Scientist: The target is the MSMEG_0570 family nitrogen starvation response protein from Alphaproteobacteria.

Target sequence: MPETRFTVRWPDGRTEQLYSPSTVVRDHLTAGQTYPLEDFTQRCRVALEQASTRVEAKYGYRCTSADDQLAQIERKVSTFKAPADVVCLSIS

Starting minibinder: SLSKAQREILRLIEALDNGELTKQEVLKEAAKVVKRAKKSKSGRRRATLEKLLKIFEKAANGDAEEIEKEDLFILLFDAMHNLRS

Structure prediction before any mutation:
Amino acid sequence: MPETRFTVRWPDGRTEQLYSPSTVVRDHLTAGQTYPLEDFTQRCRVALEQASTRVEAKYGYRCTSADDQLAQIERKVSTFKAPADVVCLSIS
Amino acid sequence: SLSKAQREILRLIEALDNGELTKQEVLKEAAKVVKRAKKSKSGRRRATLEKLLKIFEKAANGDAEEIEKEDLFILLFDAMHNLRS
């Protein structure tokens, strides 16, 4: 299964399981690492856009799950006041 | 939890991953599921499923090897995403 799940703890202490349609997220996040929210968002953007742009370039189809996951992350991050941190708890 | 259509696609993902079905077999079956299940969707989800259907049908009727297996997994997971209730 090429899908990668990663679990985070948001600044409010709540946990959430997030998805990447490819294993590229492992190149950008480390389990156990704490990130400033903006840095975390940029790492997710790079990873998710990489998967989406590859499929688009090859097949003319933009992956909607990667785009929706990124939008969901960006929306969630916008609910917190900077500076704040998020913890990548696990990648599986 | 998963809709019936999502469970059907998940089964195809598992069969592709374990080698039980070939890419061509998976593409043909995924096209059938999406064609049937997209009828209950509207808006962006339906438009997206229609694009996926065209990709699946074209590859199933032509050269399935033009789609790399890793990319087929991405497309199948995206189909599942758009088939949620």

Colleague: All the structures and binding outcomes here are computed predictions, not measurements.

Scientist: The first mutant changes the binder's aspartate 78 to tyrosine. What does the aspartate touch?

Colleague: From helix 4, it hydrogen-bonds to the target's Tyr61, Thr64 and Ser65, including the backbone of the latter two. With tyrosine, predicted affinity is far lower. The binder shifts, and the ring lies against target Val55, Cys63 and Ser65, bonding to the Ser52 backbone. It probably cannot fit where the small carboxylate gathers its hydrogen bonds. The starting design remains the baseline.

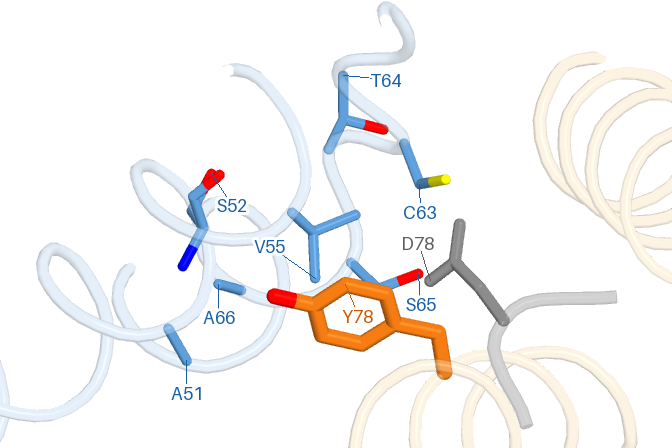
Aspartate 78 to tyrosine near target Ser52, Val55, Cys63 and Ser65, with the old side chain gray, the new one orange and target residues blue. The close-ups each come from a single predicted structure, whose polar contacts are dashed; the description keeps to bonds found in a majority of the models.

Scientist: What about the binder's glutamate 68 to valine?

Colleague: This loop residue hydrogen-bonds through its backbone to target Tyr59. The mutant ranks far worse, and its position on the target is uncertain. Valine may distort the loop or remove useful charge near target Arg54 and Lys58, but there is no reliable structure to check.

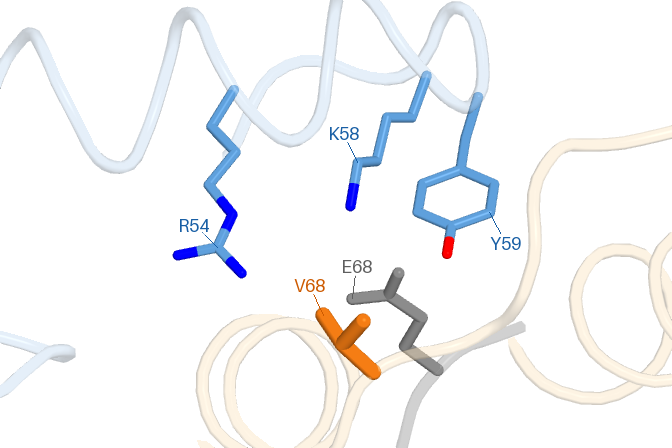
Glutamate 68 to valine, with target Arg54, Lys58 and Tyr59.

Scientist: And leucine 10 to arginine, in helix 1?

Colleague: The leucine only grazes target Met1. The swap is expected to enhance affinity, so it enters the baseline. Arginine rests against Met1, although it is near the target's like-charged Arg5. Binder Glu68 trades its backbone bond for a salt bridge to target Arg54, while binder Ile13 and Phe77 reach target Pro2 and Tyr19, respectively. The benefit may come from these wider adjustments.

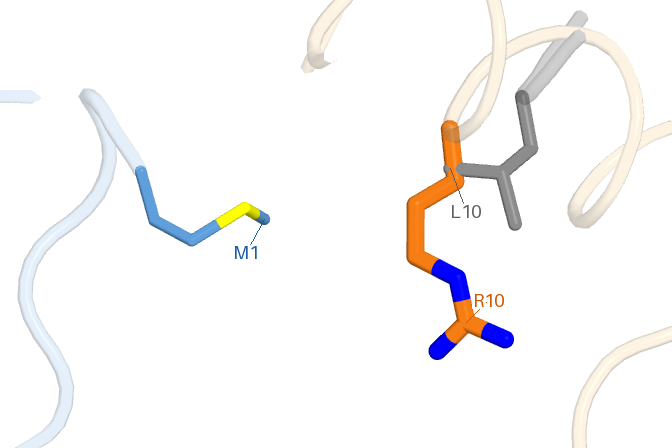
Leucine 10 to arginine, with target Met1.

Scientist: Suppose the binder's aspartate 71 goes to glutamate.

Colleague: Asp71 forms salt bridges with target Arg54 and Lys58 and a hydrogen bond with Tyr59. Predicted affinity is about the same, and the baseline stands. Glutamate keeps all those bonds, suggesting that these long, flexible basic side chains can accommodate either acid.

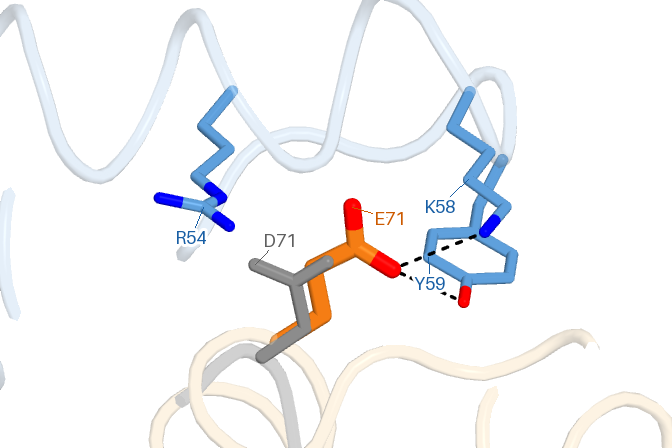
Aspartate 71 to glutamate, with target Arg54, Lys58 and Tyr59.

Scientist: How does isoleucine 67 to arginine fare?

Colleague: That binder loop residue lies against target Tyr59. With arginine, the design ranks far worse. The new side chain finds no lasting partner, and binder Glu68 and Asp71 lose their respective bonds to target Arg54 and Tyr59. Removing a hydrophobic contact and adding positive charge near a basic patch probably unsettles the loop.

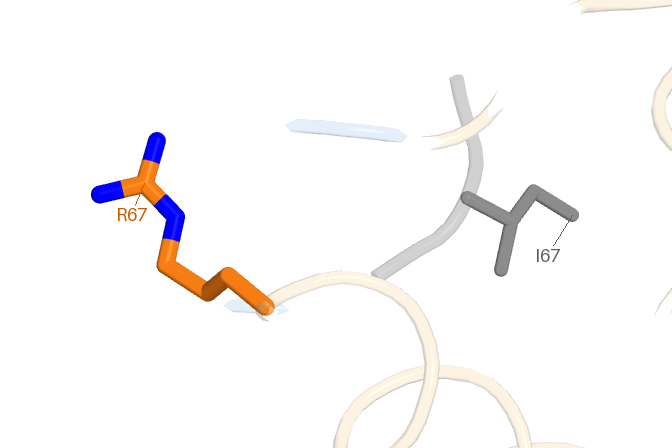
Isoleucine 67 to arginine, with the old binder laid onto the new pose.

Scientist: What happens with glutamate 70 to tyrosine?

Colleague: Binder Glu70 makes a salt bridge with target Arg54. The mutant ranks about level with the baseline and is not kept. Tyrosine contacts the target's Pro2, Ser22 and Arg54 and hydrogen-bonds to Thr23, which may simply offset the lost charge pair.

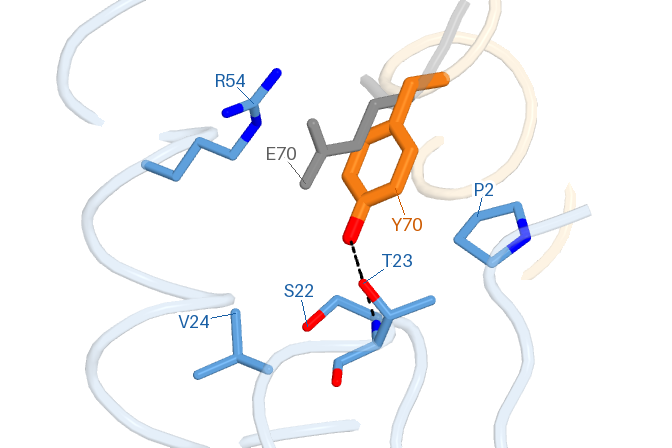
Glutamate 70 to tyrosine, with target Pro2, Ser22, Thr23 and Arg54.

Scientist: And histidine 81 to tyrosine, near the end of helix 4?

Colleague: The histidine sits against target Thr64, Ser65 and Asp68, hydrogen-bonding to the aspartate. Predicted affinity is higher, and Tyr81 joins Arg10 in the baseline. Tyrosine keeps the same partners, while binder Ile74 gains contact with target Cys63. The larger ring may fit this surface better, though the contacts alone don't settle that.

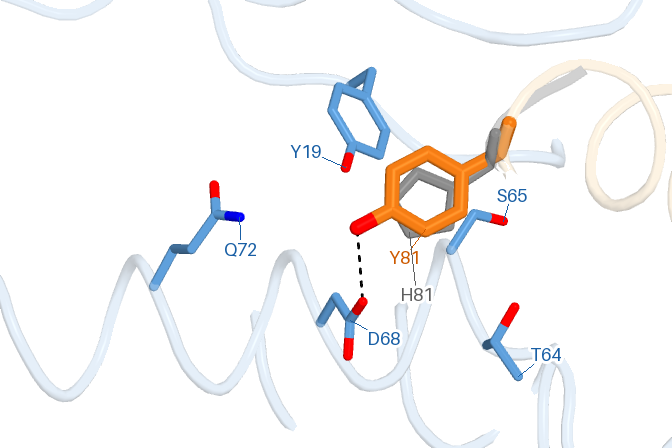
Histidine 81 to tyrosine, with target Thr64, Ser65 and Asp68.

Scientist: Next door, what does asparagine 82 to threonine do?

Colleague: Binder Asn82 hydrogen-bonds to target Thr64. This swap is expected to reduce affinity, so asparagine stays. Threonine hardly reaches Thr64, and binder Thr48 loses contact with it too. The shorter side chain seems unable to span the gap.

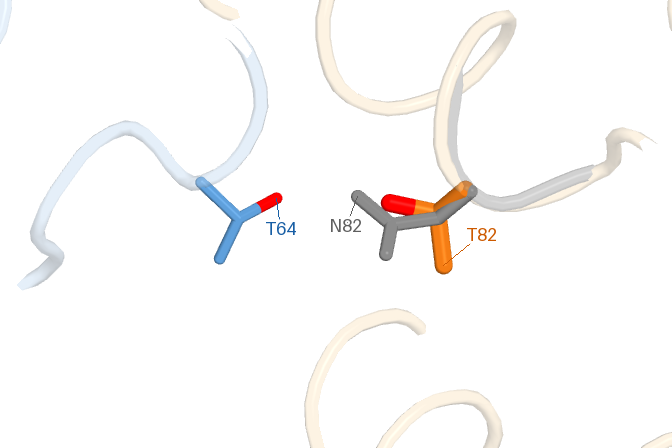
Asparagine 82 to threonine, with target Thr64.

Scientist: What if phenylalanine 77 to tryptophan comes with aspartate 78 to asparagine?

Colleague: Binder Phe77 touches target Glu3, Tyr19, Pro21 and Ser65, while Asp78 bonds to Tyr61, Thr64 and Ser65. Together the swaps rank far worse. Tryptophan loses Ser65, yet asparagine keeps the hydrogen bonds, so the contacts poorly explain such a drop. The missing charge or the added bulk could be responsible.

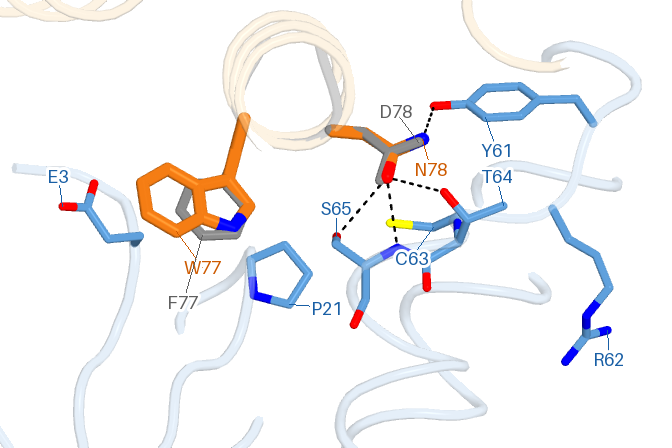
Phenylalanine 77 to tryptophan and aspartate 78 to asparagine, with target Glu3, Pro21, Tyr61, Thr64 and Ser65.

Scientist: Take arginine 44 to methionine with phenylalanine 77 to histidine.

Colleague: Arg44, in the binder's helix 3, forms a salt bridge with target Asp68, and Phe77 covers the patch around target Pro21. Predicted affinity is lower for this pair. Methionine makes no stable contact, and histidine hydrogen-bonds to target Glu3 but gives up Tyr19, Pro21 and Ser65. Losing either the salt bridge or the nonpolar cover could account for it.

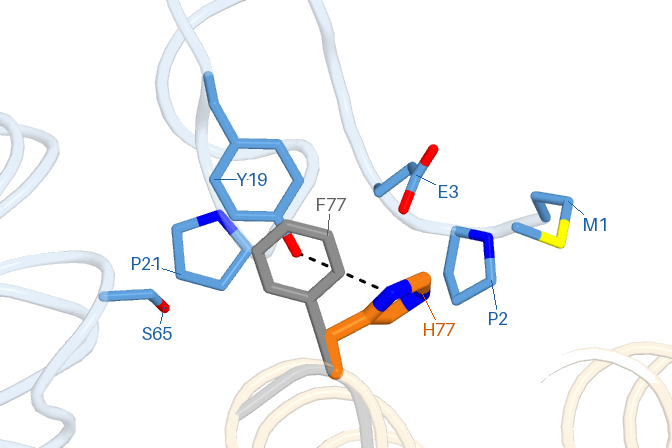
Phenylalanine 77 to histidine, with target Glu3, Tyr19, Pro21 and Ser65.

Scientist: How about glutamate 14 to arginine with aspartate 78 to glutamate?

Colleague: Binder Glu14 leans on target Met1, and Asp78 has its hydrogen-bond network. The combination ranks worse. Arg14 has no steady partner. Glu78 still bonds to target Thr64 and Ser65 but misses Tyr61, and binder Ile74 loses target Val55 and Cys63. The longer acid may push the helix out of place, though the two swaps can't be separated.

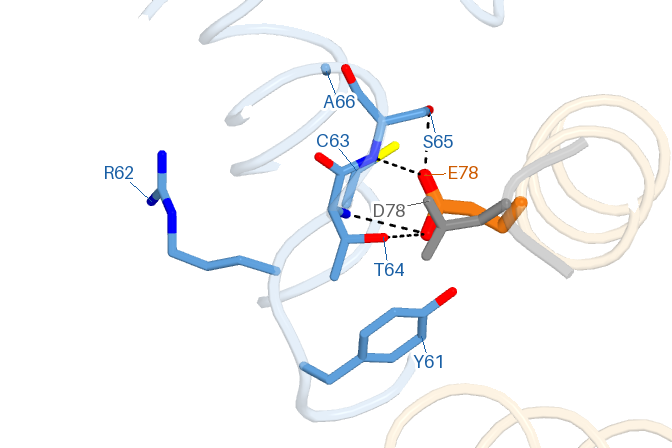
Aspartate 78 to glutamate, with target Tyr61, Cys63, Thr64 and Ser65.

Scientist: And glutamate 68 to histidine with aspartate 71 to proline?

Colleague: Both binder acids pair with target Arg54 and Lys58, and Asp71 also bonds to Tyr59. The mutant is expected to reduce affinity. Histidine merely brushes target Lys58 and Tyr59, and proline Val55 and Tyr59. Losing those salt bridges is a likely cause, and proline may also disturb helix 4.

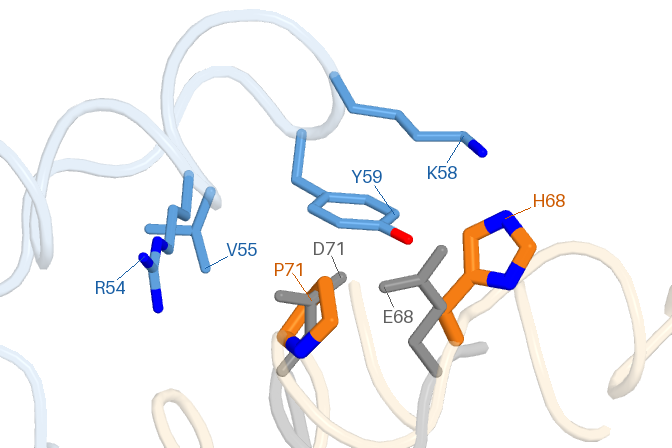
Glutamate 68 to histidine and aspartate 71 to proline, with target Arg54, Val55, Lys58 and Tyr59.

Scientist: What comes of isoleucine 67 to leucine?

Colleague: Binder Ile67 rests on target Tyr59. Predicted affinity is essentially unchanged, so isoleucine stays. Leucine touches the same ring. Set beside the arginine mutant, this suggests that hydrophobic character matters more here than branching.

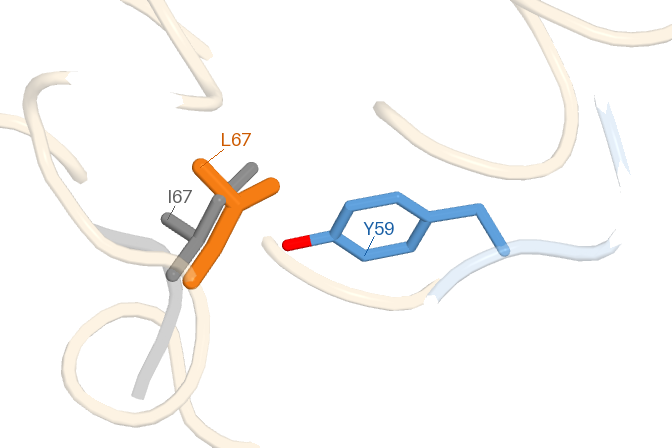
Isoleucine 67 to leucine, with target Tyr59.

Scientist: And threonine 48 to valine, in helix 3?

Colleague: The threonine contacts target Tyr61 and Thr64. This mutant ranks about the same, leaving the baseline as it is. Valine has a similar shape and keeps both contacts, so the hydroxyl appears dispensable.

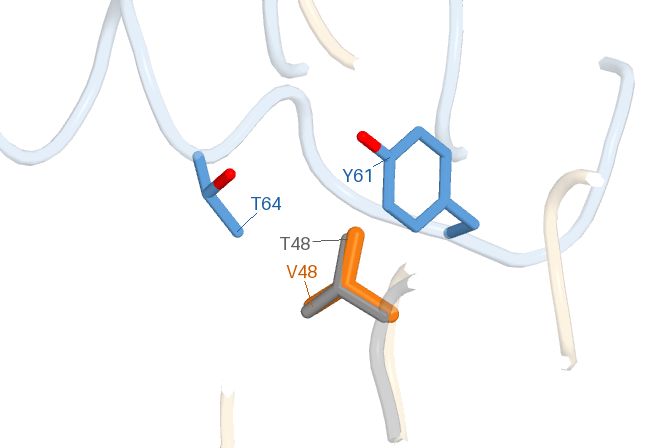
Threonine 48 to valine, with target Tyr61 and Thr64.

Scientist: What about glutamate 68 to methionine plus tyrosine 81 to glutamate?

Colleague: Binder Glu68 pairs with target Arg54 and Lys58, while Tyr81 lies along target Thr64, Ser65 and Asp68, bonding to the last. Predicted affinity is far lower. Methionine only skims the basic patch, and Glu81 retains just Ser65. Lost salt bridges, the missing ring and repulsion from target Asp68 could all contribute.

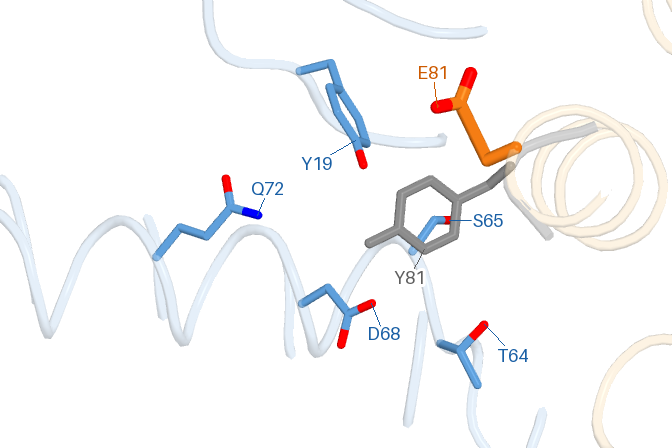
Tyrosine 81 to glutamate, with target Thr64, Ser65 and Asp68.

Scientist: How does aspartate 78 to leucine do?

Colleague: The aspartate bonds to target Tyr61, Thr64 and Ser65. Leucine ranks far worse, with no dependable binding arrangement predicted. It branches like aspartate but cannot accept hydrogen bonds, so it would probably leave the target's polar groups without a partner.

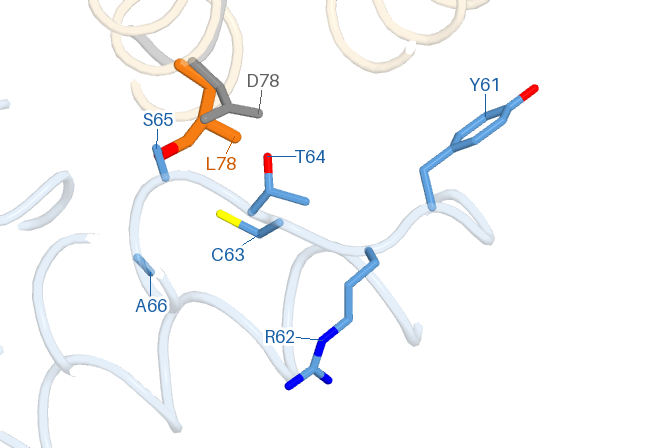
Aspartate 78 to leucine, with target Tyr61, Thr64 and Ser65.

Scientist: And threonine 48 to alanine with phenylalanine 77 to leucine?

Colleague: Binder Thr48 touches target Tyr61 and Thr64, and Phe77 touches Glu3, Tyr19, Pro21 and Ser65. The pair is expected to enhance affinity and becomes the baseline. Alanine keeps only Tyr61, and leucine keeps Glu3 and Pro21. Meanwhile binder Asp71 and Leu75 gain target Val55, and Ile74 gains Arg54. Smaller side chains may let helix 4 settle more snugly, but neither swap can be credited alone.

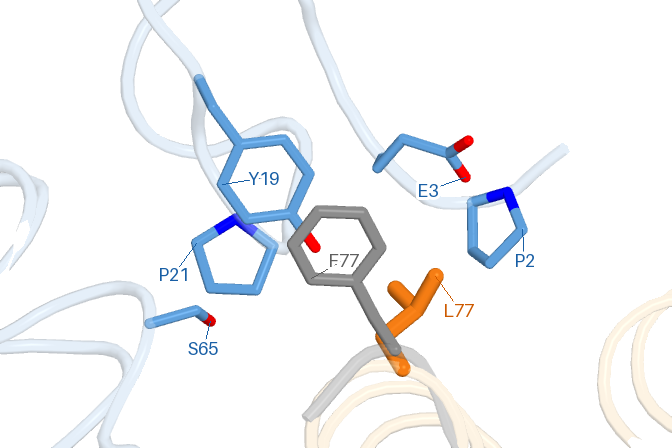
Phenylalanine 77 to leucine, with target Glu3, Tyr19, Pro21 and Ser65.

Scientist: Which design is best overall?

Colleague: That one, carrying Arg10, Ala48, Leu77 and Tyr81. It ranks far better than the start, and its interface is predicted with confidence, although Arg10 no longer shows a direct contact.

Final sequence: SLSKAQREIRRLIEALDNGELTKQEVLKEAAKVVKRAKKSKSGRRRAALEKLLKIFEKAANGDAEEIEKEDLFILLLDAMYNLRS

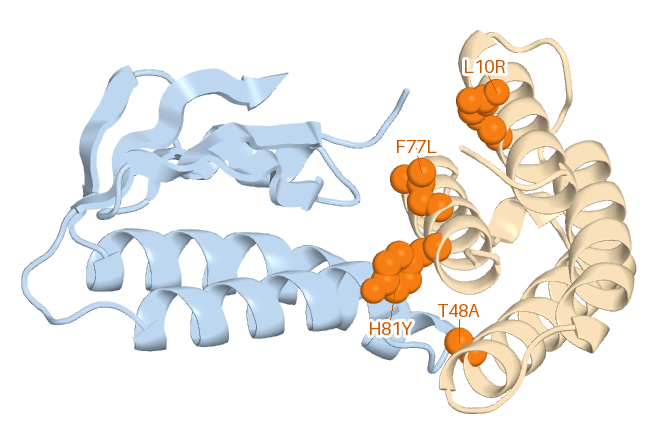
The final complex, with the target pale blue, the binder pale orange and side chains that differ from the start as orange spheres.

Scientist: So what does this target want from a binder?

Colleague: The predictions favor an interface built on helix 4, with aspartate at 78 bonding to target Tyr61, Thr64 and Ser65. Every mutant replacing it ranks worse, though the closest substitutes appear only in pairs. They also favor acids at binder positions 68 and 71, facing target Arg54 and Lys58. Either acid serves at 71, and position 70 tolerates tyrosine.

Around these bonds, the binder's hydrophobic Ile55, Ile67, Ile74 and Leu75 cover target Val55, Tyr59 and Tyr61. The best design has a small residue at 48 and leucine at 77. Near target Thr64 and Asp68, the models prefer tyrosine at 81 and asparagine at 82, supported by the binder's Arg44.

They argue against bulky or nonpolar residues at 78, arginine at 67, stripping the acids from the basic patch and shortening residue 82. Tryptophan or histidine at 77 and glutamate at 81 are also suspect, though only on the evidence of paired swaps.